A helical minibinder against a Solanoideae ankyrin repeat protein

A shallow, mostly helical surface poses a problem of fit: a binder must cover its nonpolar side chains while accommodating the charges and backbone groups around them. Here that surface belonged to an ankyrin repeat-containing protein from Solanoideae, and the binder was a 65-residue miniprotein. All structures and binding effects described here came from computation rather than measurement.

Target sequence: MIKYYDLVAAGIKARNGFDALHIAAKQGDLGVVKVQMLVHPELSMSVDVADTTTLHSATNQGHIKVVNYLLEVESSFTTIAKSNGKTALHSAARNGHVQVVKAPLNKEAGIASRMDTKGQNALHMAVKGQNLEVVEELIRADAKLINIIDIKGNTALHIAARKGRAQVCYFLAYM

Starting binder: MEEELEKEFEELFEEGKPEEAPELFVDKLEEAENSENSEELIDKYVKIFLKAKRKYKKKKLKKKQ

Here is the predicted structure of the unmutated complex.
């Protein structure tokens, strides 16, 4: 009885700490993120049902201070992929968060070339948005991305053209 | 024809004004967006442009050697 209740209470405590960490990362609350990481260091690599890490949550929302802190504490976050193969860089690129895009590029040289389950890299994601600055940052990091095809045989230029992204098309065509 | 457009891109690349082939390409994409077969034409024009660009870059690399 006592041991069973202890195990249940520990499970509740760990789950509550996970929820608090992810909520704080989504909201950009660096102070709460720091406290949660100190109190519950085991939660740093925790994922939700979609394999979303704390880093993915912060990158989706563009919270650069939280992103920088998480990568300072644990740089291997850059290589963690969701069940669909997307890393935090994929998410930052699609959402057009320029400052957040730079953080994983600085931590992991090969991260821009990582492909999701559709064969799409971060440049494929970036051209779906309209933030040309993100496209420029990715190409500056690895110009070979321009020629990479996904599983359908499409480069980023194909995707930009299909999406009607004229400015991105011009930039990719120029390069 | 595909060959005619490919040659047009190649000629623009050879003239050494880096903006002209991309400008024509984007104009062609805008035309394709308004056509009945827009998705097919867009994919075709991207393929043609990239083929001409690769040919030009190969020539440029050989000259550097």
């Amino acid at each position: 009885m006592i041991k069973y209740y202890d195990l249940v209470a520990a499970g509740i405590k760990a789950r509550n700490g996970f929820d608090a960490l992810h909520i704080a990362a989504k909201q950009g609350d660096l102070g709460v993120v720091k406290v949660q990481m100190l109190v519950h260091p085991e939660l740093s690599m925790s994922v939700d049902v979609a394999d979303t890490t704390t880093l993915h949550s912060a990158t989706n929302q563009g919270h650069i201070k939280v992103v920088n802190y998480l990568l300072e504490v644990e740089s291997s976050f850059t290589t963690i992929a969701k069940s669909n193969g997307k890393t935090a860089l994929h998410s930052a690129a699609r959402n057009g968060h320029v400052q957040v895009v730079k953080a994983p590029l600085n931590k992991e040289a090969g991260i821009a070339s990582r492909m999701d389950t559709k064969g799409q890299n971060a440049l494929h994601m970036a051209v779906k948005g309209q933030n040309l600055e993100v496209v420029e940052e990715l190409i500056r990091a690895d110009a070979k991305l321009i020629n990479i095809i996904d599983i359908k045989g499409n480069t980023a230029l194909h995707i930009a053209a299909r999406k009607g992204r004229a400015q991105v098309c011009y930039f990719l065509a120029y390069m | 024809m595909e060959e005619e457009l490919e040659k047009e891109f190649e000629e623009l690349f050879e003239e050494g004004k880096p903006e002209e082939a991309p400008e024509l390409f984007v104009d062609k994409l805008e035309e394709a967006e308004n056509s009945e077969n827009s998705e097919e034409l867009i994919d075709k024009y991207v393929k043609i442009f990239l083929k001409a660009k690769r040919k030009y870059k190969k020539k440029k690399l050989k000259k550097k050697q």

Residues numbered 155 and above belong to the target, and all others to the binder. The site combined the nonpolar L157, A161, C169 and A173 with the aromatic Y170 and Y174 and the polar H158 and R162. The binder initially met it with P18 from a loop, with P22, E23, F25, V26 and L29 from helix 2, and with E39, I42, D43, V46, F49, L50, K53 and K57 from helix 3. Each step was made on the current lead, at first the starting binder, and compared with it.

Step 1. The changes V26W and V46R were examined together, and predicted binding worsened greatly. V26 had rested against C169 and Y170, and V46 against L157 and H158. The variant had no reliable binding pose. Either a bulky indole or a charge at these close nonpolar contacts could have been responsible.

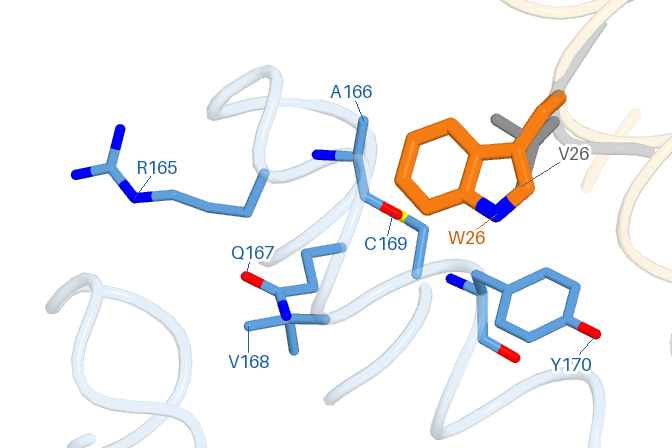
V26W laid onto the earlier pose near C169 and Y170, with the old side chain gray, the new one orange and target residues blue. Each close-up shows one of several predicted models, with close polar atoms joined by dashes; the description keeps to bonds found in a majority of the models.

Step 2. In the E33P and E39D variant, computed recognition was poorer than in the current lead. E33 had only grazed A161 and G164, whereas E39 had formed a salt bridge with R162. The complex could not be placed with confidence. Proline may have disturbed helix 2, though the shorter acid changed at the same time.

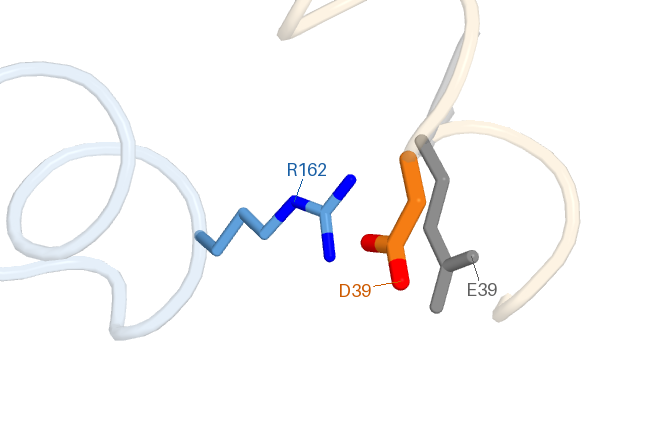
E39D beside target R162.

Step 3. F25H was predicted to weaken binding severely. The phenyl ring had covered L157 and A173, and with histidine no dependable pose emerged. A smaller, polar ring was probably a poor partner for side chains that offer no hydrogen bonds.

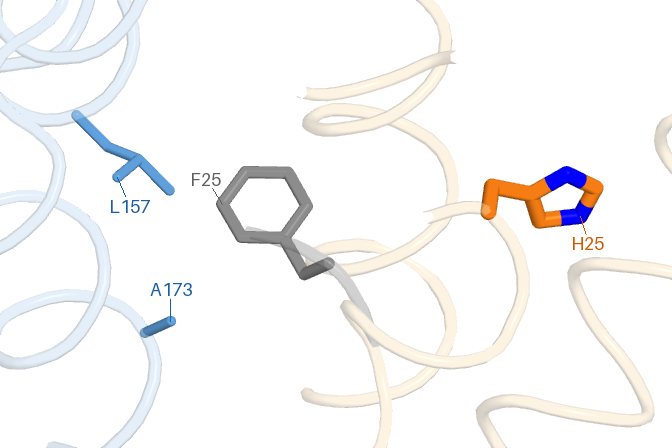
F25H laid onto the earlier pose near L157 and A173.

Step 4. Once V46W was made, the modelled interaction was badly undermined. Valine's contacts with L157 and H158 gave way to an uncertain pose. Tryptophan preserved nonpolar character, so limited room was the likelier difficulty.

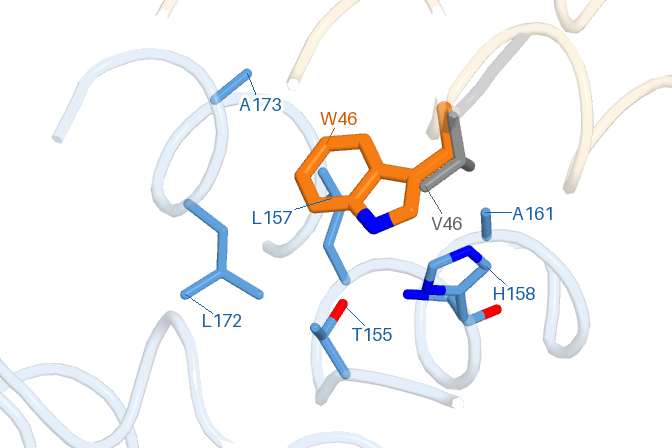
V46W laid onto the earlier pose near L157, H158 and A161.

Step 5. For K57R, predicted binding held about level. Arginine donated a hydrogen bond to the M175 backbone just as lysine had, suggesting that either long, basic side chain could serve. Elsewhere, E23 lost its contact with Y170. The change was not retained.

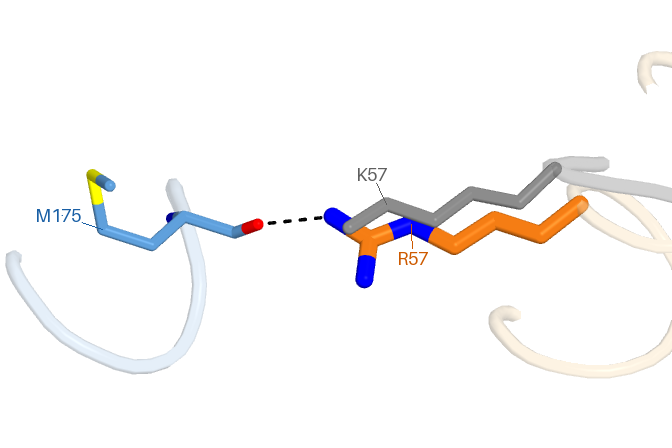
K57R beside target M175.

Step 6. With E33Y and L61A, computed recognition improved over the current lead. Where glutamate had scarcely reached the target, Y33 hydrogen-bonded to the A161 backbone and lay against G164, whose lack of a side chain leaves room for a ring. Position 61 in helix 3 had no persistent contact before or after. Tyrosine was thus the plausible, though not isolated, cause. Both changes were carried forward.

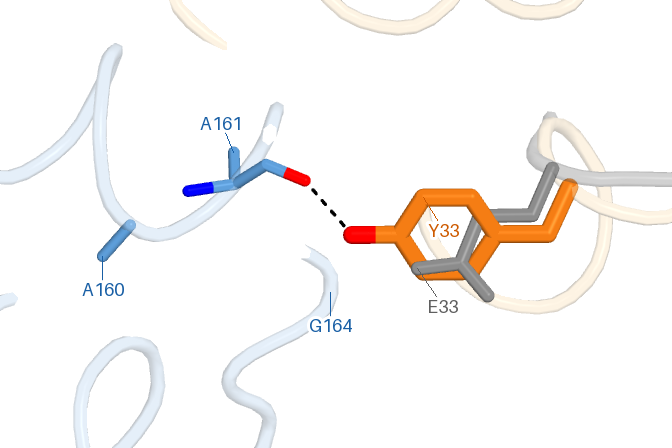
E33Y near A160, A161 and G164.

Step 7. L29K was expected to weaken binding sharply. Leucine had fitted against A161 and C169, and the lysine variant found no convincing pose. Burying an ammonium group there would presumably cost its hydration without supplying a countercharge.

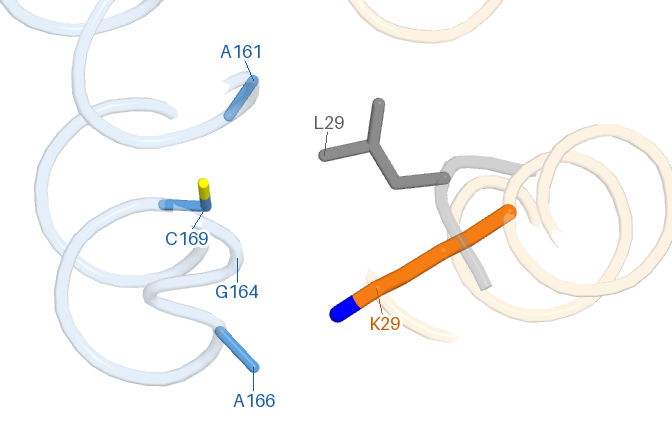
L29K laid onto the earlier pose near A161, A166 and C169.

Step 8. After F25V, the predicted interaction was far weaker, and the pose that had held the ring against L157 and A173 became unreliable. Valine was nonpolar but much smaller. Taken with histidine, it suggested that this position needed both bulk and hydrophobicity.

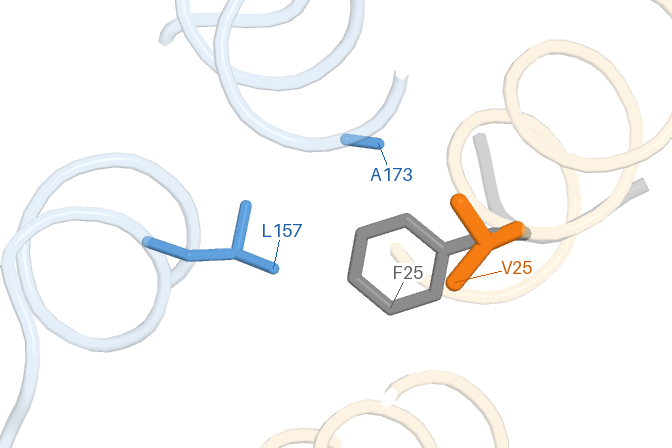
F25V near L157 and A173.

Step 9. When L29A was combined with E39R, computed binding fell steeply and no pose was secure. Alanine removed most of the side chain that had met A161 and C169, while arginine replaced the acidic partner of R162 with a like charge. A cavity, repulsion or both could have explained the result.

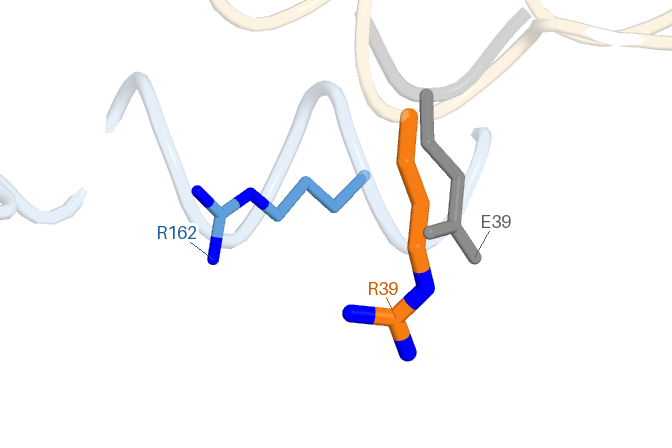
E39R beside target R162.

Step 10. In the P22M and L29Q variant, modelled recognition was much poorer, with no trustworthy pose. The compact ring of P22 had nestled among Y170, A173 and Y174, where a long, flexible methionine might fit less well. Glutamine also brought a polar amide to the A161 and C169 contact, so the effects could not be separated.

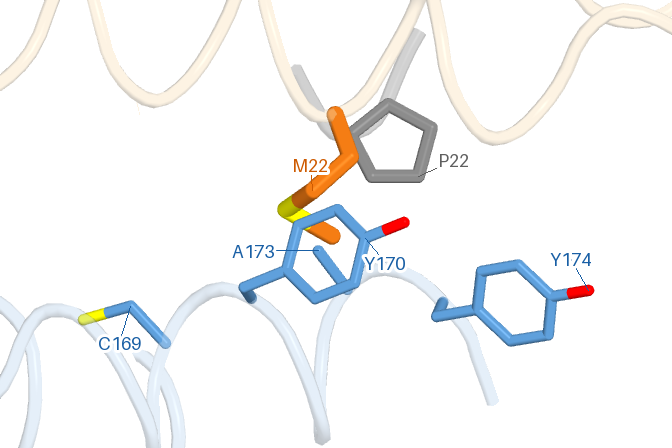
P22M laid onto the earlier pose near Y170, A173 and Y174.

Step 11. E19D with L29H was predicted to weaken binding greatly, and left the pose unresolved. E19, in helix 2, had merely brushed Y170 and Y174, whereas L29 had been seated on A161 and C169. The polar imidazole was therefore the stronger suspect, in keeping with the lysine result.

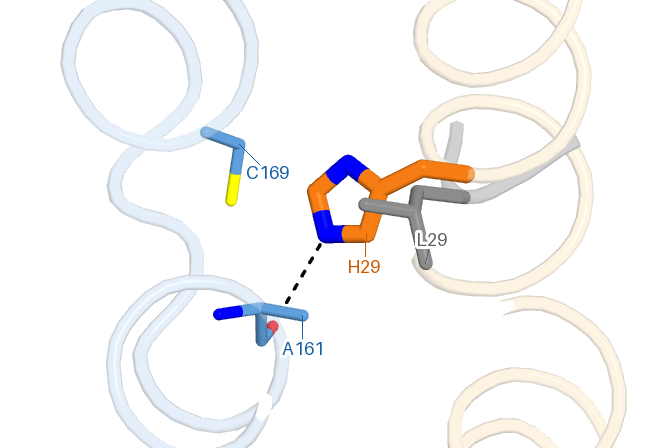
L29H near A161 and C169.

Step 12. Once L29V and K57E were made, the computed interaction was weakened. V29 still met A161 but no longer reached C169, and E57 lost the faint touch that lysine had on M175 in the current lead. Valine seemed to preserve the chemistry of leucine without its reach, although the charge reversal may have contributed.

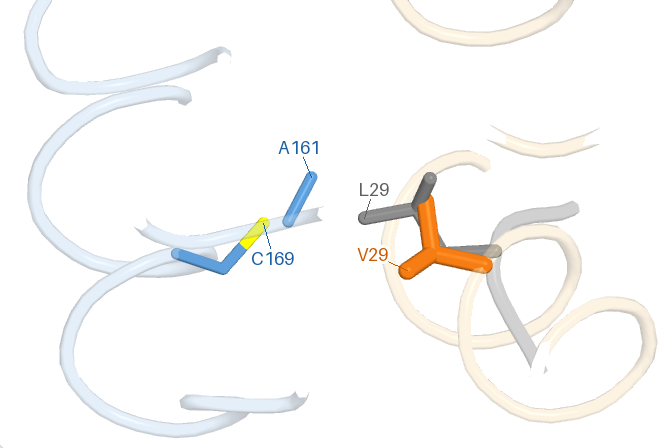
L29V near A161 and C169.

Step 13. For V46A, predicted binding worsened greatly. Valine had leaned on H158 in the current lead, and alanine yielded no credible pose. Since tryptophan had also fared badly, the space appeared to call for a side chain of intermediate size.

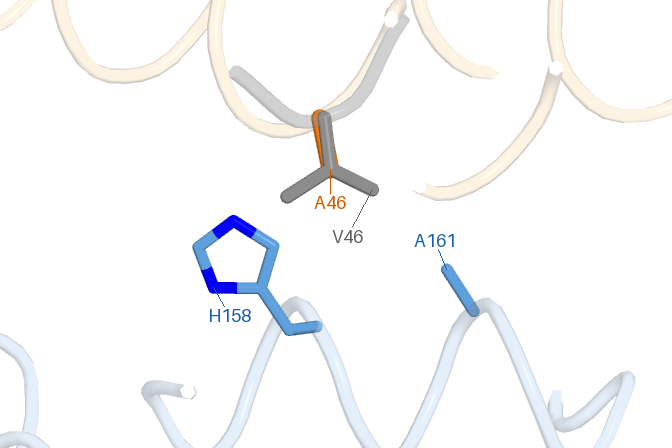
V46A near H158 and A161.

Step 14. With P22M and L50V, computed recognition was far below that of the current lead, and the pose was uncertain. The changes replaced the proline against Y170, A173 and Y174 and shortened the leucine that reached L157. Methionine had now appeared twice in poor variants, but never alone.

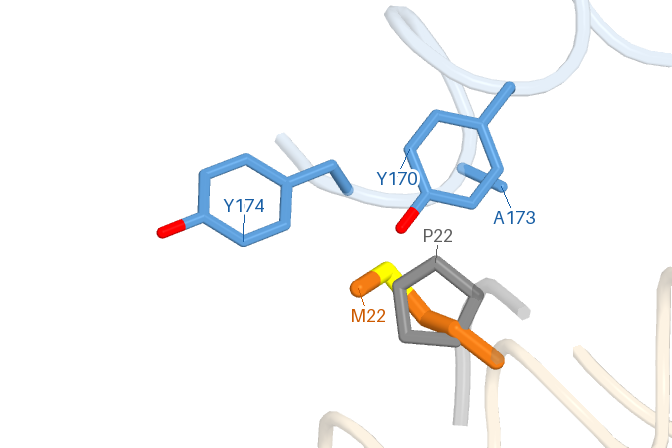
P22M near Y170, A173 and Y174.

Step 15. D43F was expected to weaken binding. Aspartate had lain against H158, hydrogen-bonded to it and formed a salt bridge with R162. Phenylalanine could make neither polar bond and gave no firm pose, suggesting that added hydrophobicity did not suit this polar flank.

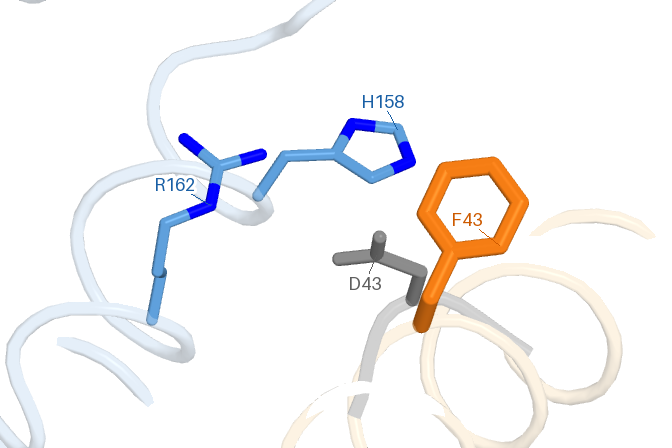
D43F near H158 and R162.

Step 16. After E30K and E39D, the predicted interaction was strengthened, and both changes were kept. Position 30 in helix 2 made no lasting target contact as either residue. D39 still touched R162, but without the salt bridge of E39 in this model, so the contacts did not explain the gain. In hindsight, proline became the likelier cause of the loss in step 2.

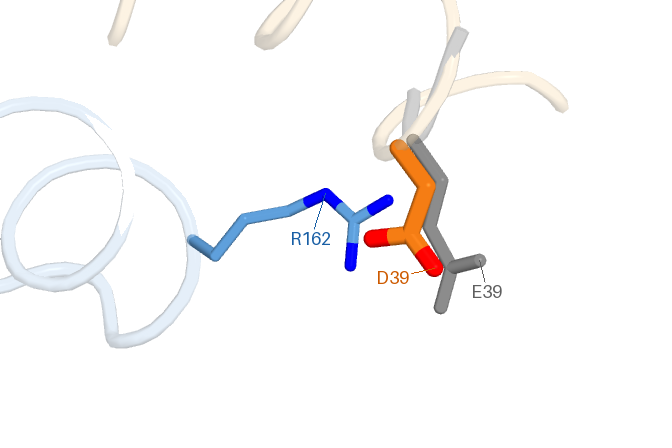
E39D beside target R162.

Step 17. For K47D, computed binding improved. Lysine in this helix 3 position had made no sustained target contact, whereas aspartate formed a hydrogen bond with H158. A short carboxylate suits an imidazole donor, and this new bond probably accounted for the gain. The change joined the current lead.

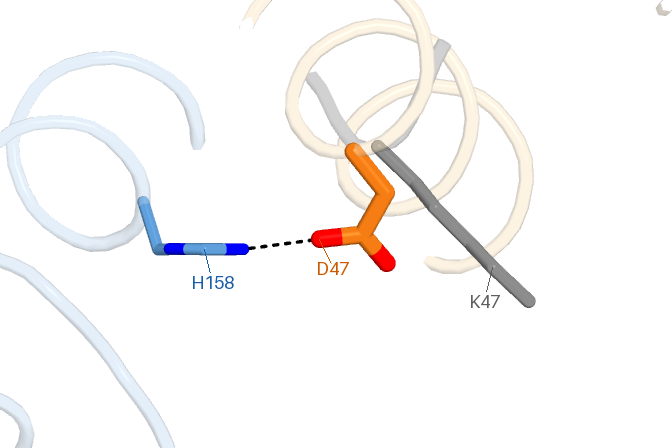
K47D beside target H158.

Step 18. In the K17N and N37E variant, modelled recognition was about equal to that of the current lead. Both positions lay in loops and had no stable target contact before or after. The salt bridge from D39 to R162, present in the current lead, disappeared at little apparent cost. Neither change was kept.

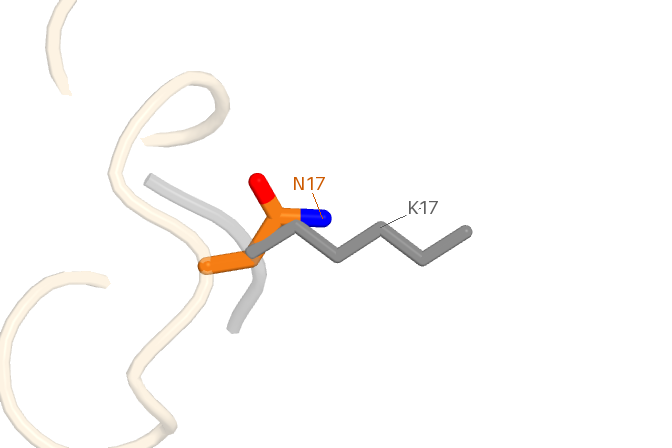
K17N, with no target residue close enough to be drawn.

Step 19. F25Y with Y33L was predicted to weaken binding severely, and no reliable pose remained. The first change added a hydroxyl to the ring covering L157 and A173. The second removed the ring beside G164 and the hydroxyl available to the A161 backbone. Either an unsatisfied polar group or a lost hydrogen bond could have contributed.

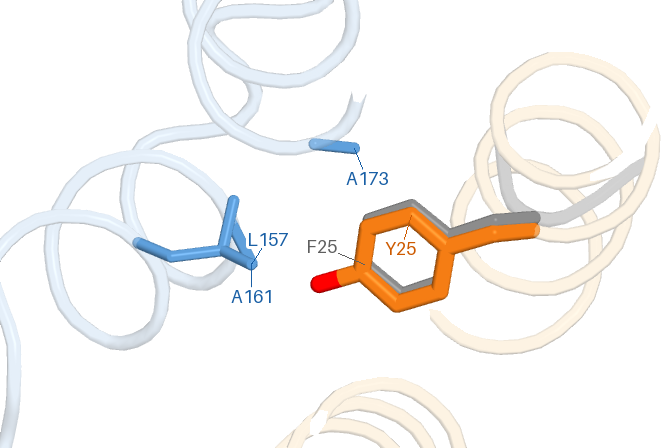
F25Y near L157, A161 and A173.

The best design was the one reached in step 17, carrying E30K, E33Y, E39D, K47D and L61A. Its interface was modelled with confidence, and its predicted binding was far better than that of the starting binder.

Final binder: MEEELEKEFEELFEEGKPEEAPELFVDKLKEAYNSENSDELIDKYVDIFLKAKRKYKKKKAKKKQ

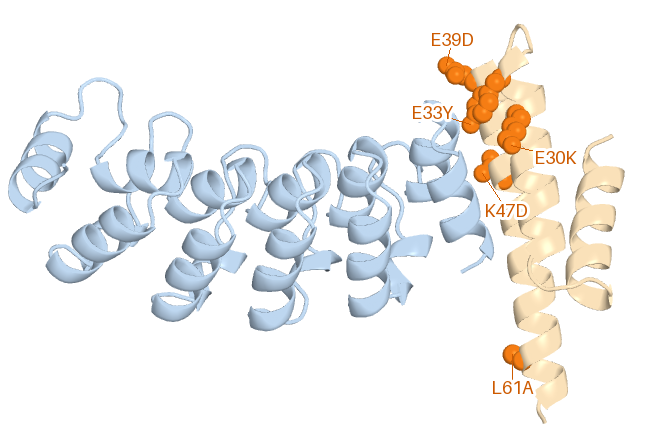
The final complex, with the target pale blue, the binder pale orange and the side chains that differ from the start as orange spheres.

For this target, the predictions favored a closely sized nonpolar center: a large, nonpolar ring at F25 over L157 and A173, a leucine at 29 spanning A161 and C169, and a medium-sized V46 against L157 and H158. P22, V26 and L50 also lined the interface, though they were changed only in combination, while P18, E23, I42, F49 and the backbone-bonding K53 went untested.

Around that center, the predictions favored polar partners: tyrosine at 33 for the A161 backbone, and acids at 39, 43 and 47 facing R162 and H158. Lysine and arginine served about equally at 57. They disfavored polar or charged groups in the center, shrinking its side chains, enlarging V46, and replacing the acid at 43 with a nonpolar ring. Proline at 33 and a positive charge at 39 were also suspect, on evidence from paired changes alone.